# Nanobody swaps against a Streptomyces helicase associated domain protein

The target, a helicase associated domain protein from Streptomyces: MTKSPRKAQQAFQRGLAALTQWVEREGADRSVPRGHGEPIAVHGEAEPVTVKLGICITNTKTRRDKLTTDQLDALRKLGVGWA

The starting nanobody, numbered sequentially along its chain: EVQLVESGGGLVKPGGSLRLSCAASGFTLSVFYMAWFRQAPGKEREFVSKITTSGSTYYADSVKGRFTISRDNAKNSLYLQMNSLRAEDTAVYYCARRHLGEGDDYGIWGQGTLVTVSS

Backbone model:
């Protein structure tokens, strides 16, 4: 099932925010644990939204051929080696 | 725009000292493993020194006791203090950022700064 372009971009941005937060807290010297959930503050949400970051990274890698150049650049800036 | 910019290279006599700087932009330097590499003419690029996210430092055997890696988080910069320089230290020196994770692959590189050690 393919998400609409707007929903897909929103999901990507939430994953990016979660990964940014995780890297800044934990450092880039280890991989995100496969089952890790990362709570983030989201505009318009009263409570933090938990991103399943370990799964998000895996899914994004699997679909990397669908990412735009800007999306790949954002991942590369965060240290993602396959980007 | 992630960028690393080296500076401080130059001509120095054997036994002299130089301090190389690497200014990072577009990311927080202290949350990544950072390293210095060098490449002499006609030779492959070789590891010089690295500093971990916790601040632990490592050196190639050829530079131990003479070179010191450090960082300044407020300036988002990495340094290499090079003392007791020798002719074999002549090379282009590169600052590099390791990828996220536990591998030892470096994906972001500076353009390099030339160090020449000659009489």
């Amino acid at each position: 099932m393919t998400k609409s372009p707007r929903k897909a971009q929103q999901a990507f941005q939430r994953g990016l925010a979660a990964l940014t937060q995780w890297v800044e807290r934990e450092g880039a010297d280890r991989s995100v644990p496969r089952g890790h959930g990362e709570p983030i503050a989201v505009h318009g949400e009263a409570e933090p939204v938990t991103v399943k970051l370990g799964i998000c990274i895996t899914n994004t890698k699997t679909r990397r051929d669908k990412l735009t150049t800007d999306q790949l650049d954002a991942l590369r800036k965060l240290g993602v080696g396959w980007a | 725009e992630v960028q690393l910019v080296e500076s401080g290279g130059g001509l120095v006599k054997p036994g002299g000292s130089l301090r190389l700087s690497c200014a990072a932009s577009g990311f927080t330097l202290s949350v990544f493993y950072m390293a210095w590499f060098r490449q002499a003419p006609g030779k492959e690029r070789e590891f010089v020194s690295k500093i971990t996210t916790s601040g632990s430092t490592y050196y190639a055997d050829s530079v131990k006791g003479r070179f010191t890696i450090s960082r300044d988080n407020a300036k988002n910069s990495l340094y290499l203090q090079m003392n007791s320089l020798r002719a074999e230290d002549t090379a282009v020196y590169y600052c590099a950022r390791r990828h996220l994770g536990e591998g030892d692959d470096y994906g972001i590189w500076g353009q390099g700064t030339l160090v020449t050690v000659s009489s």

Every structure and outcome here is a computed prediction, and no binding has been measured.

## V31W

What happens when Val31, in the binder's CDR1, becomes tryptophan?

Predicted binding is much stronger. Valine's side chain rests only on the target's Val23, while tryptophan spans Thr20, Val23 and Glu24 and keeps the backbone hydrogen bond with target Ala28. Binder Leu100 loses touch with Val23, but the broad ring's coverage of this helix probably outweighs that. V31W is carried forward.

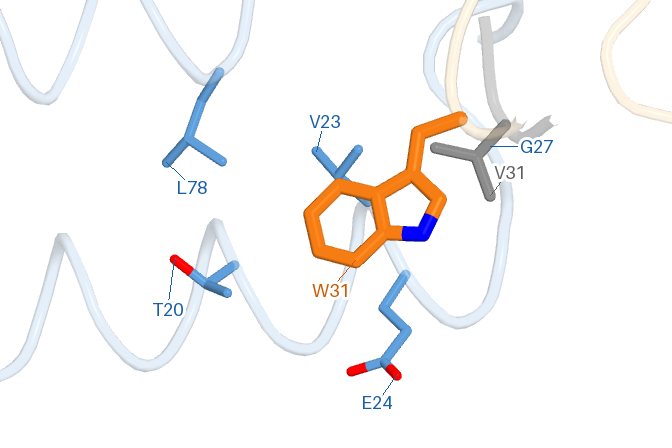
V31W beside target Thr20, Val23 and Glu24, with the old side chain gray, the new one orange and the target's residues blue. Only one of the repeated predictions is pictured each time, with dashes for its possible hydrogen bonds; only those that persist from model to model count as bonds in the text.

## L100I

Can isoleucine stand in for Leu100 in the binder's CDR3?

The swap is computed to be strongly unfavorable. Leucine lies against the target's Ala28 and Gly79 and shares a backbone hydrogen bond with Gly79, bridging two loops. With isoleucine, the binder cannot be placed reliably. Branching closer to the backbone may fit this spot badly, and Leu100 stays.

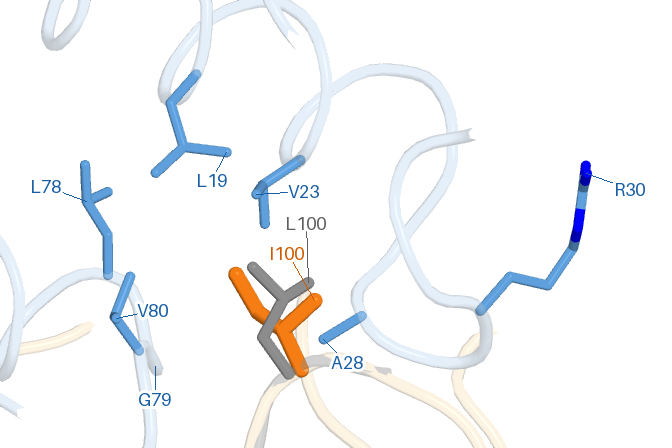
L100I among target Val23, Ala28, Leu78 and Gly79.

## F32V

How does the design fare with valine replacing Phe32 in CDR1?

It is a much poorer predicted binder than the running best. The phenyl ring touches the target's Ala28, Leu78 and Gly79, whereas the valine design has no dependable bound arrangement. Valine is probably too short to cover this nonpolar patch.

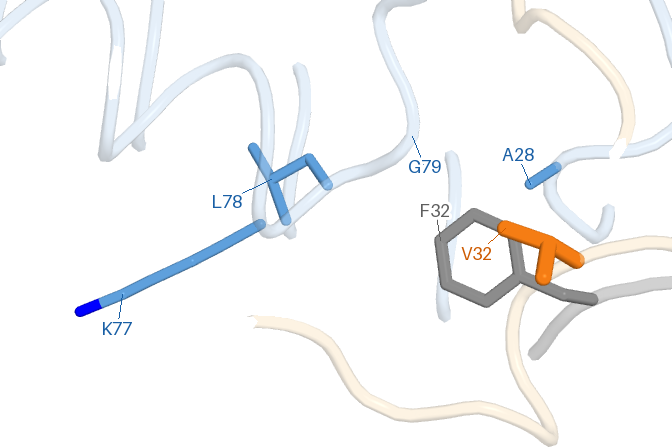
F32V near target Ala28, Leu78 and Gly79.

## R97S

What does serine do in place of the binder's Arg97, at the start of CDR3?

Predicted binding is far weaker. Arginine donates hydrogen bonds to the backbone of the target's Arg76 and Lys77, near the end of a helix, where carbonyl oxygens often welcome a positive group. Serine presumably cannot reach them, and where this design would sit is uncertain.

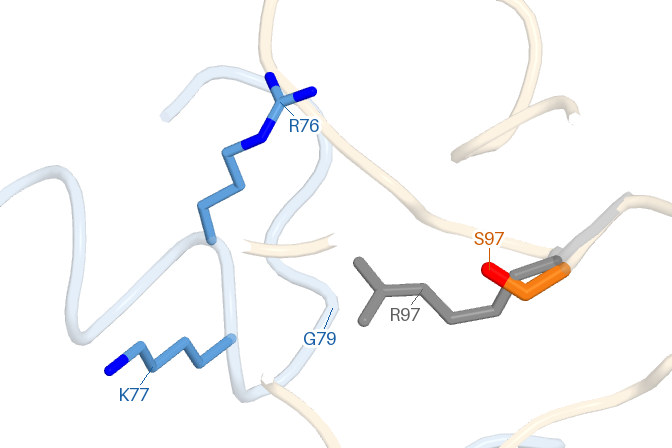
R97S laid onto the earlier design's pose, with target Arg76, Lys77 and Gly79.

## G26D

What if Gly26, in the binder's CDR1, becomes aspartate?

This design is a better predicted binder. Glycine only grazes the target's Lys77, while aspartate provides a side chain that settles against it. Their opposite charges may help, although no salt bridge is evident. G26D joins V31W in the running best.

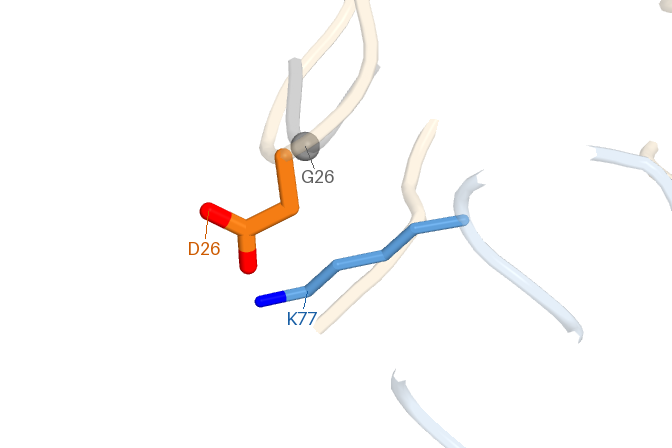
G26D next to target Lys77.

## T53Y

How does tyrosine compare with Thr53 in the binder's CDR2?

The swap is computed to be favorable. Threonine touches the target's Gly27 and Asp29 and hydrogen bonds to Asp29. Tyrosine lies along target Glu26 and Gly27, hydrogen bonds to the backbone of Glu24 and Arg25, and holds Asp29 through its own backbone. The ring seems to cover the loop while delivering its hydroxyl to the helix end. T53Y is kept.

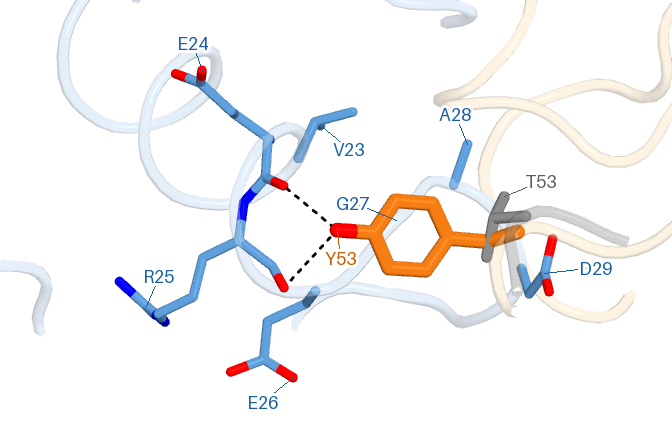
T53Y along the target stretch from Val23 to Asp29.

## R97L

Would leucine serve at the binder's Arg97?

Predicted binding is much weaker, with no trustworthy placement on the target. Leucine is bulkier than serine, but its side chain cannot make arginine's hydrogen bonds to the backbone of target Arg76 and Lys77. The two swaps suggest that this position needs both reach and hydrogen bond donors.

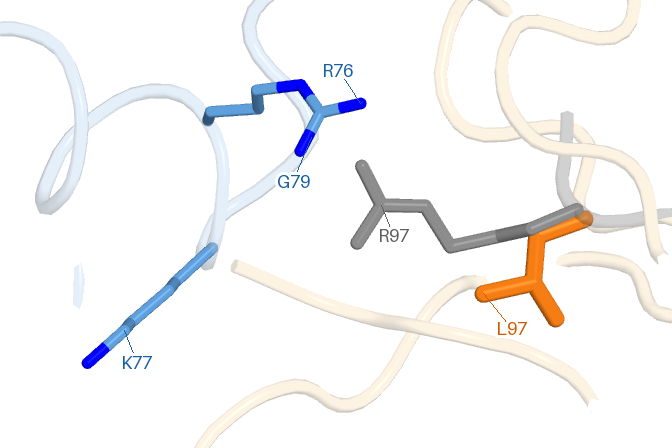
R97L overlaid on the earlier design's pose, beside target Arg76, Lys77 and Gly79.

## Y53Q

What follows when the binder's Tyr53 becomes glutamine?

The result is a far poorer predicted binder. Glutamine keeps only the contact with target Gly27, giving up Glu26 and the hydrogen bonds to Glu24, Arg25 and Asp29. Binder Glu102 also parts from target Arg30. A flexible polar chain apparently cannot reproduce the reach of a hydroxyl on a rigid ring.

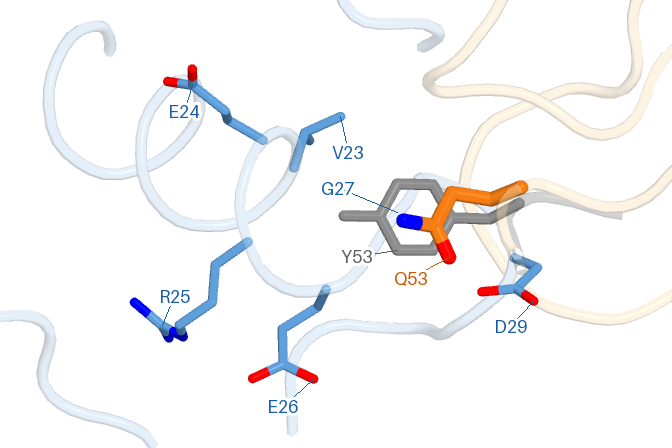
Y53Q with target Glu24, Arg25, Glu26, Gly27 and Asp29.

## H99L

How does leucine do at His99 in the binder's CDR3?

It is computed to be unfavorable. Both side chains rest on the target's Gly81, and the only contact lost lies elsewhere, between binder Val2 and target Arg76. The contacts offer no clear explanation, and histidine stays.

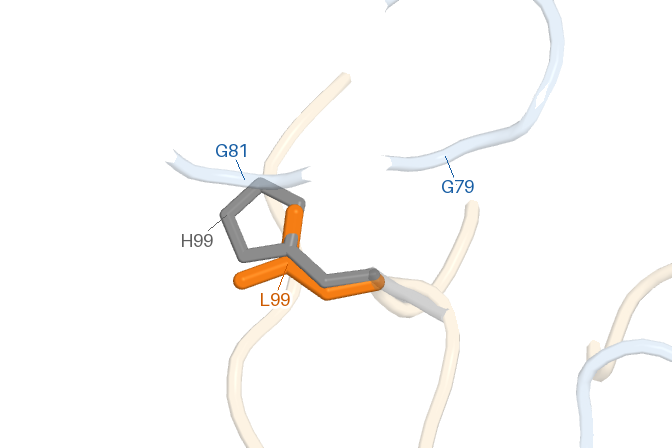
H99L near target Gly79 and Gly81.

## W31M

Can methionine take the place of the binder's Trp31?

Predicted binding is far weaker. Tryptophan covers the target's Thr20, Val23 and Glu24, but the methionine design finds no convincing position. Hydrophobicity alone seems insufficient here, and a flexible chain may be a poor substitute for a wide, flat surface.

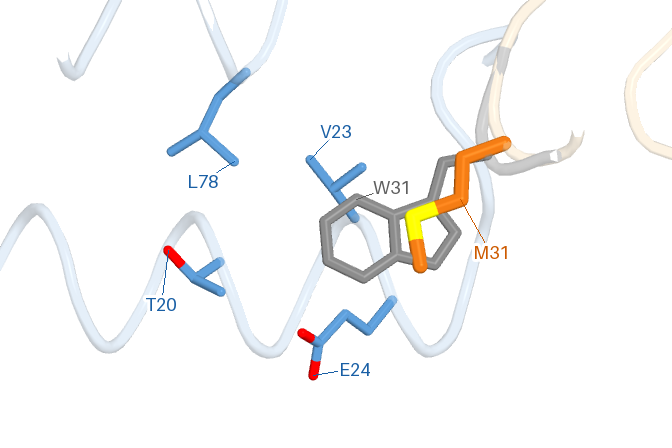
W31M beside target Thr20, Val23, Glu24 and Leu78.

## F32S

What is the effect of serine at the binder's Phe32?

The swap is computed to be highly unfavorable, and the binder's placement becomes uncertain. Small, polar serine probably leaves bare much of the surface that phenylalanine covers on the target's Ala28, Leu78 and Gly79.

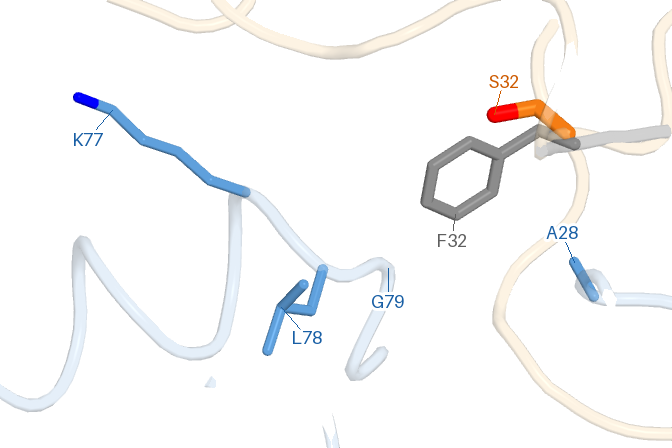
F32S with target Ala28, Lys77, Leu78 and Gly79.

## F32M

And if the binder's Phe32 becomes methionine?

That design is a poorer predicted binder. Methionine holds on to target Leu78 but misses Ala28 and Gly79. Binder Phe27 gains a contact with target Lys77, while binder Arg97 loses its hydrogen bond to that residue's backbone. A long nonpolar chain appears to do only part of the ring's job, so Phe32 remains.

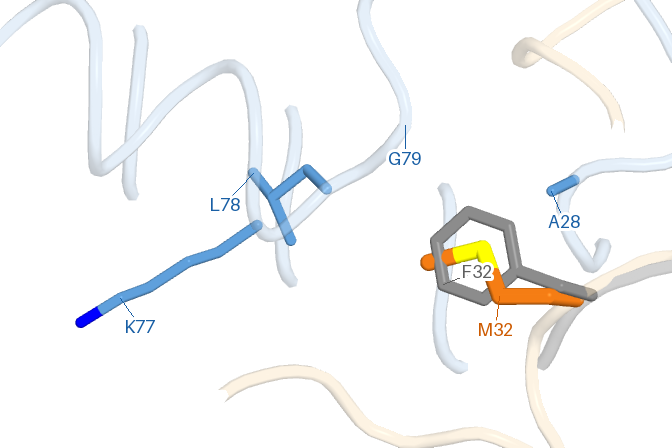
F32M near target Ala28, Leu78 and Gly79.

## Y53R

How does arginine fare in place of the binder's Tyr53?

Predicted binding is much weaker. Arginine still lies along target Glu26 and Gly27 and hydrogen bonds to the backbone of Glu26, but the bonds to Glu24, Arg25 and Asp29 disappear. Binder Trp31 also leaves target Thr20, and binder Arg97 releases target Lys77. Even beside these acidic residues, positive charge does not seem to replace tyrosine's fit.

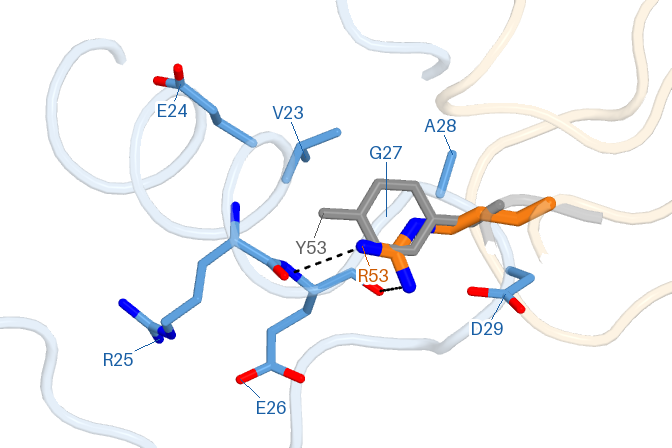
Y53R alongside target Glu24, Arg25, Glu26, Gly27 and Asp29.

## Y53L

What about leucine at the same binder position?

It is computed to be strongly unfavorable. Leucine touches target Gly27 and Asp29 but makes none of tyrosine's hydrogen bonds. Again binder Trp31 loses target Thr20, and binder Arg97 its bond to target Lys77. Nonpolar bulk alone appears inadequate, and the running best retains Tyr53.

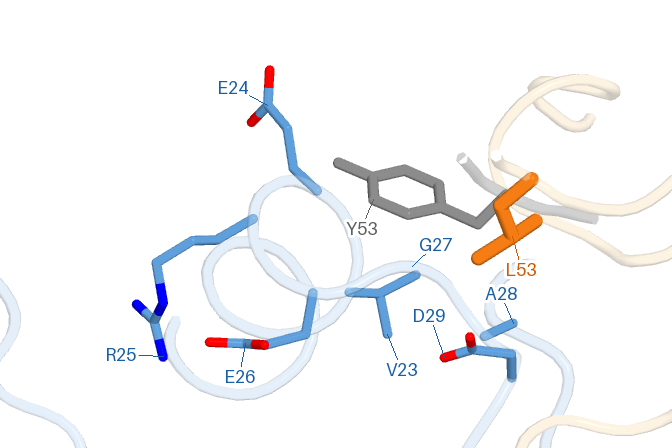
Y53L with the target segment from Val23 to Asp29.

## Y33L

What does leucine do in place of Tyr33 in the binder's CDR1?

Predicted binding is stronger. Both residues lean on the target's Asp29, but with leucine the binder's backbone at this position also hydrogen bonds to it. The smaller side chain may let Asp29 approach the main chain. Y33L joins G26D, V31W and T53Y in the running best.

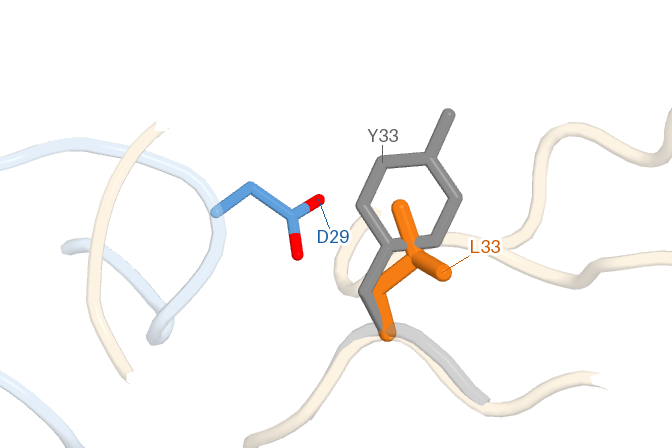
Y33L next to target Asp29.

## W31I

How does isoleucine compare with the binder's Trp31?

It gives a poorer predicted binder. Isoleucine keeps target Val23, Glu24 and the backbone bond with Ala28, and adds Gly27, but falls short of Thr20. Binder Asp26 loses target Lys77, and binder Leu33 loses both its links to target Asp29. A new hydrogen bond from binder Glu102 to the backbone of target Ser31 apparently does not compensate, and Trp31 stays.

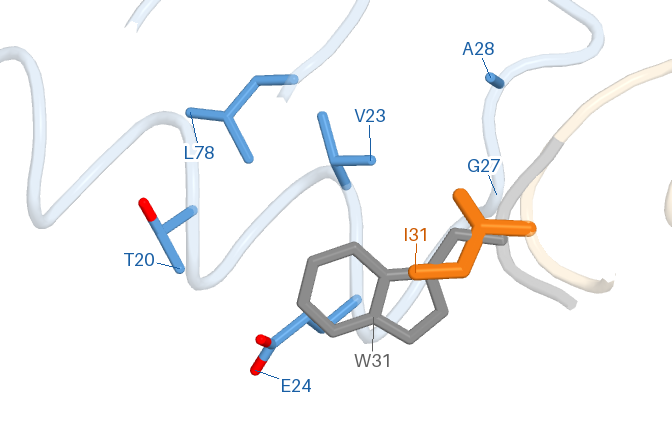
W31I among target Thr20, Val23, Glu24, Gly27 and Ala28.

## F32S

What does serine at the binder's Phe32 do now that Leu33 is its neighbor?

The swap is computed to be unfavorable, though less severely than before. Serine only brushes target Ala28 and abandons Leu78 and Gly79. The binder's Phe27, Trp31 and Tyr53 pick up target Lys77, Leu78 and Arg25, respectively, which may soften the loss. However, binder Asp26 and Arg97 let go of Lys77, and binder Leu33 loses its hydrogen bond to target Asp29. Phe32 is retained.

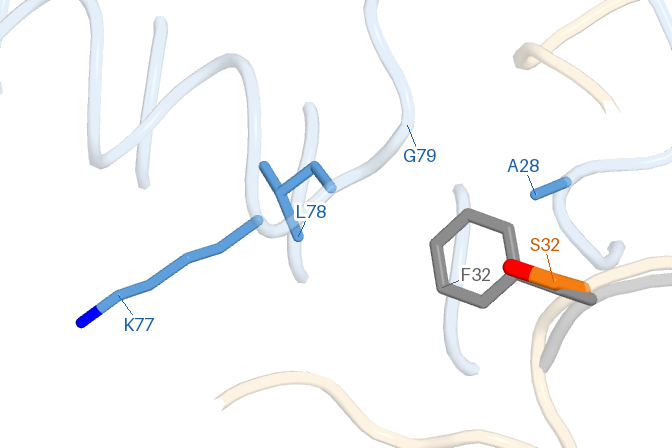
F32S beside target Ala28, Lys77, Leu78 and Gly79.

## G26D+V31W+Y33L+T53Y

The best design overall carries G26D+V31W+Y33L+T53Y. It is a far better predicted binder than the start, and its interface is modelled with confidence.

Its sequence: EVQLVESGGGLVKPGGSLRLSCAASDFTLSWFLMAWFRQAPGKEREFVSKITYSGSTYYADSVKGRFTISRDNAKNSLYLQMNSLRAEDTAVYYCARRHLGEGDDYGIWGQGTLVTVSS

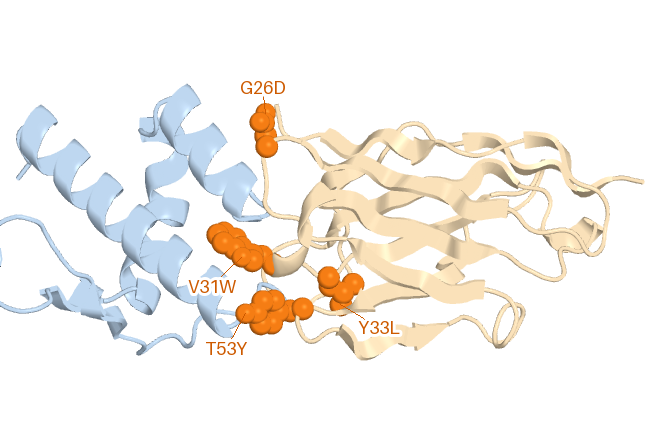
The whole final complex, with the target pale blue, the binder pale orange and the side chains that differ from the start as orange spheres.

## What does this target want from a binder?

The predictions favor three aromatic side chains on the binder. Trp31 spreads over the target helix at Thr20, Val23 and Glu24. Phe32 covers target Ala28, Leu78 and Gly79, and Tyr53 lies on target Glu26 and Gly27 while bonding to the backbone of Glu24 and Arg25.

They also favor a CDR3 that grips the target's backbone, with binder Arg97 bonding to target Arg76 and Lys77, Arg98 to Asp29, Leu100 to Gly79 and Gly101 to Ala28. Smaller preferences on the binder are aspartate over glycine at 26, leucine over tyrosine at 33 and histidine over leucine at 99.

The predictions argue against trading the rings at binder positions 31, 32 and 53 for nonaromatic side chains, putting a short or nonpolar residue at 97, or exchanging Leu100 even for its isomer isoleucine. Shape and well-placed hydrogen bonds appear to count for more than hydrophobicity or charge alone.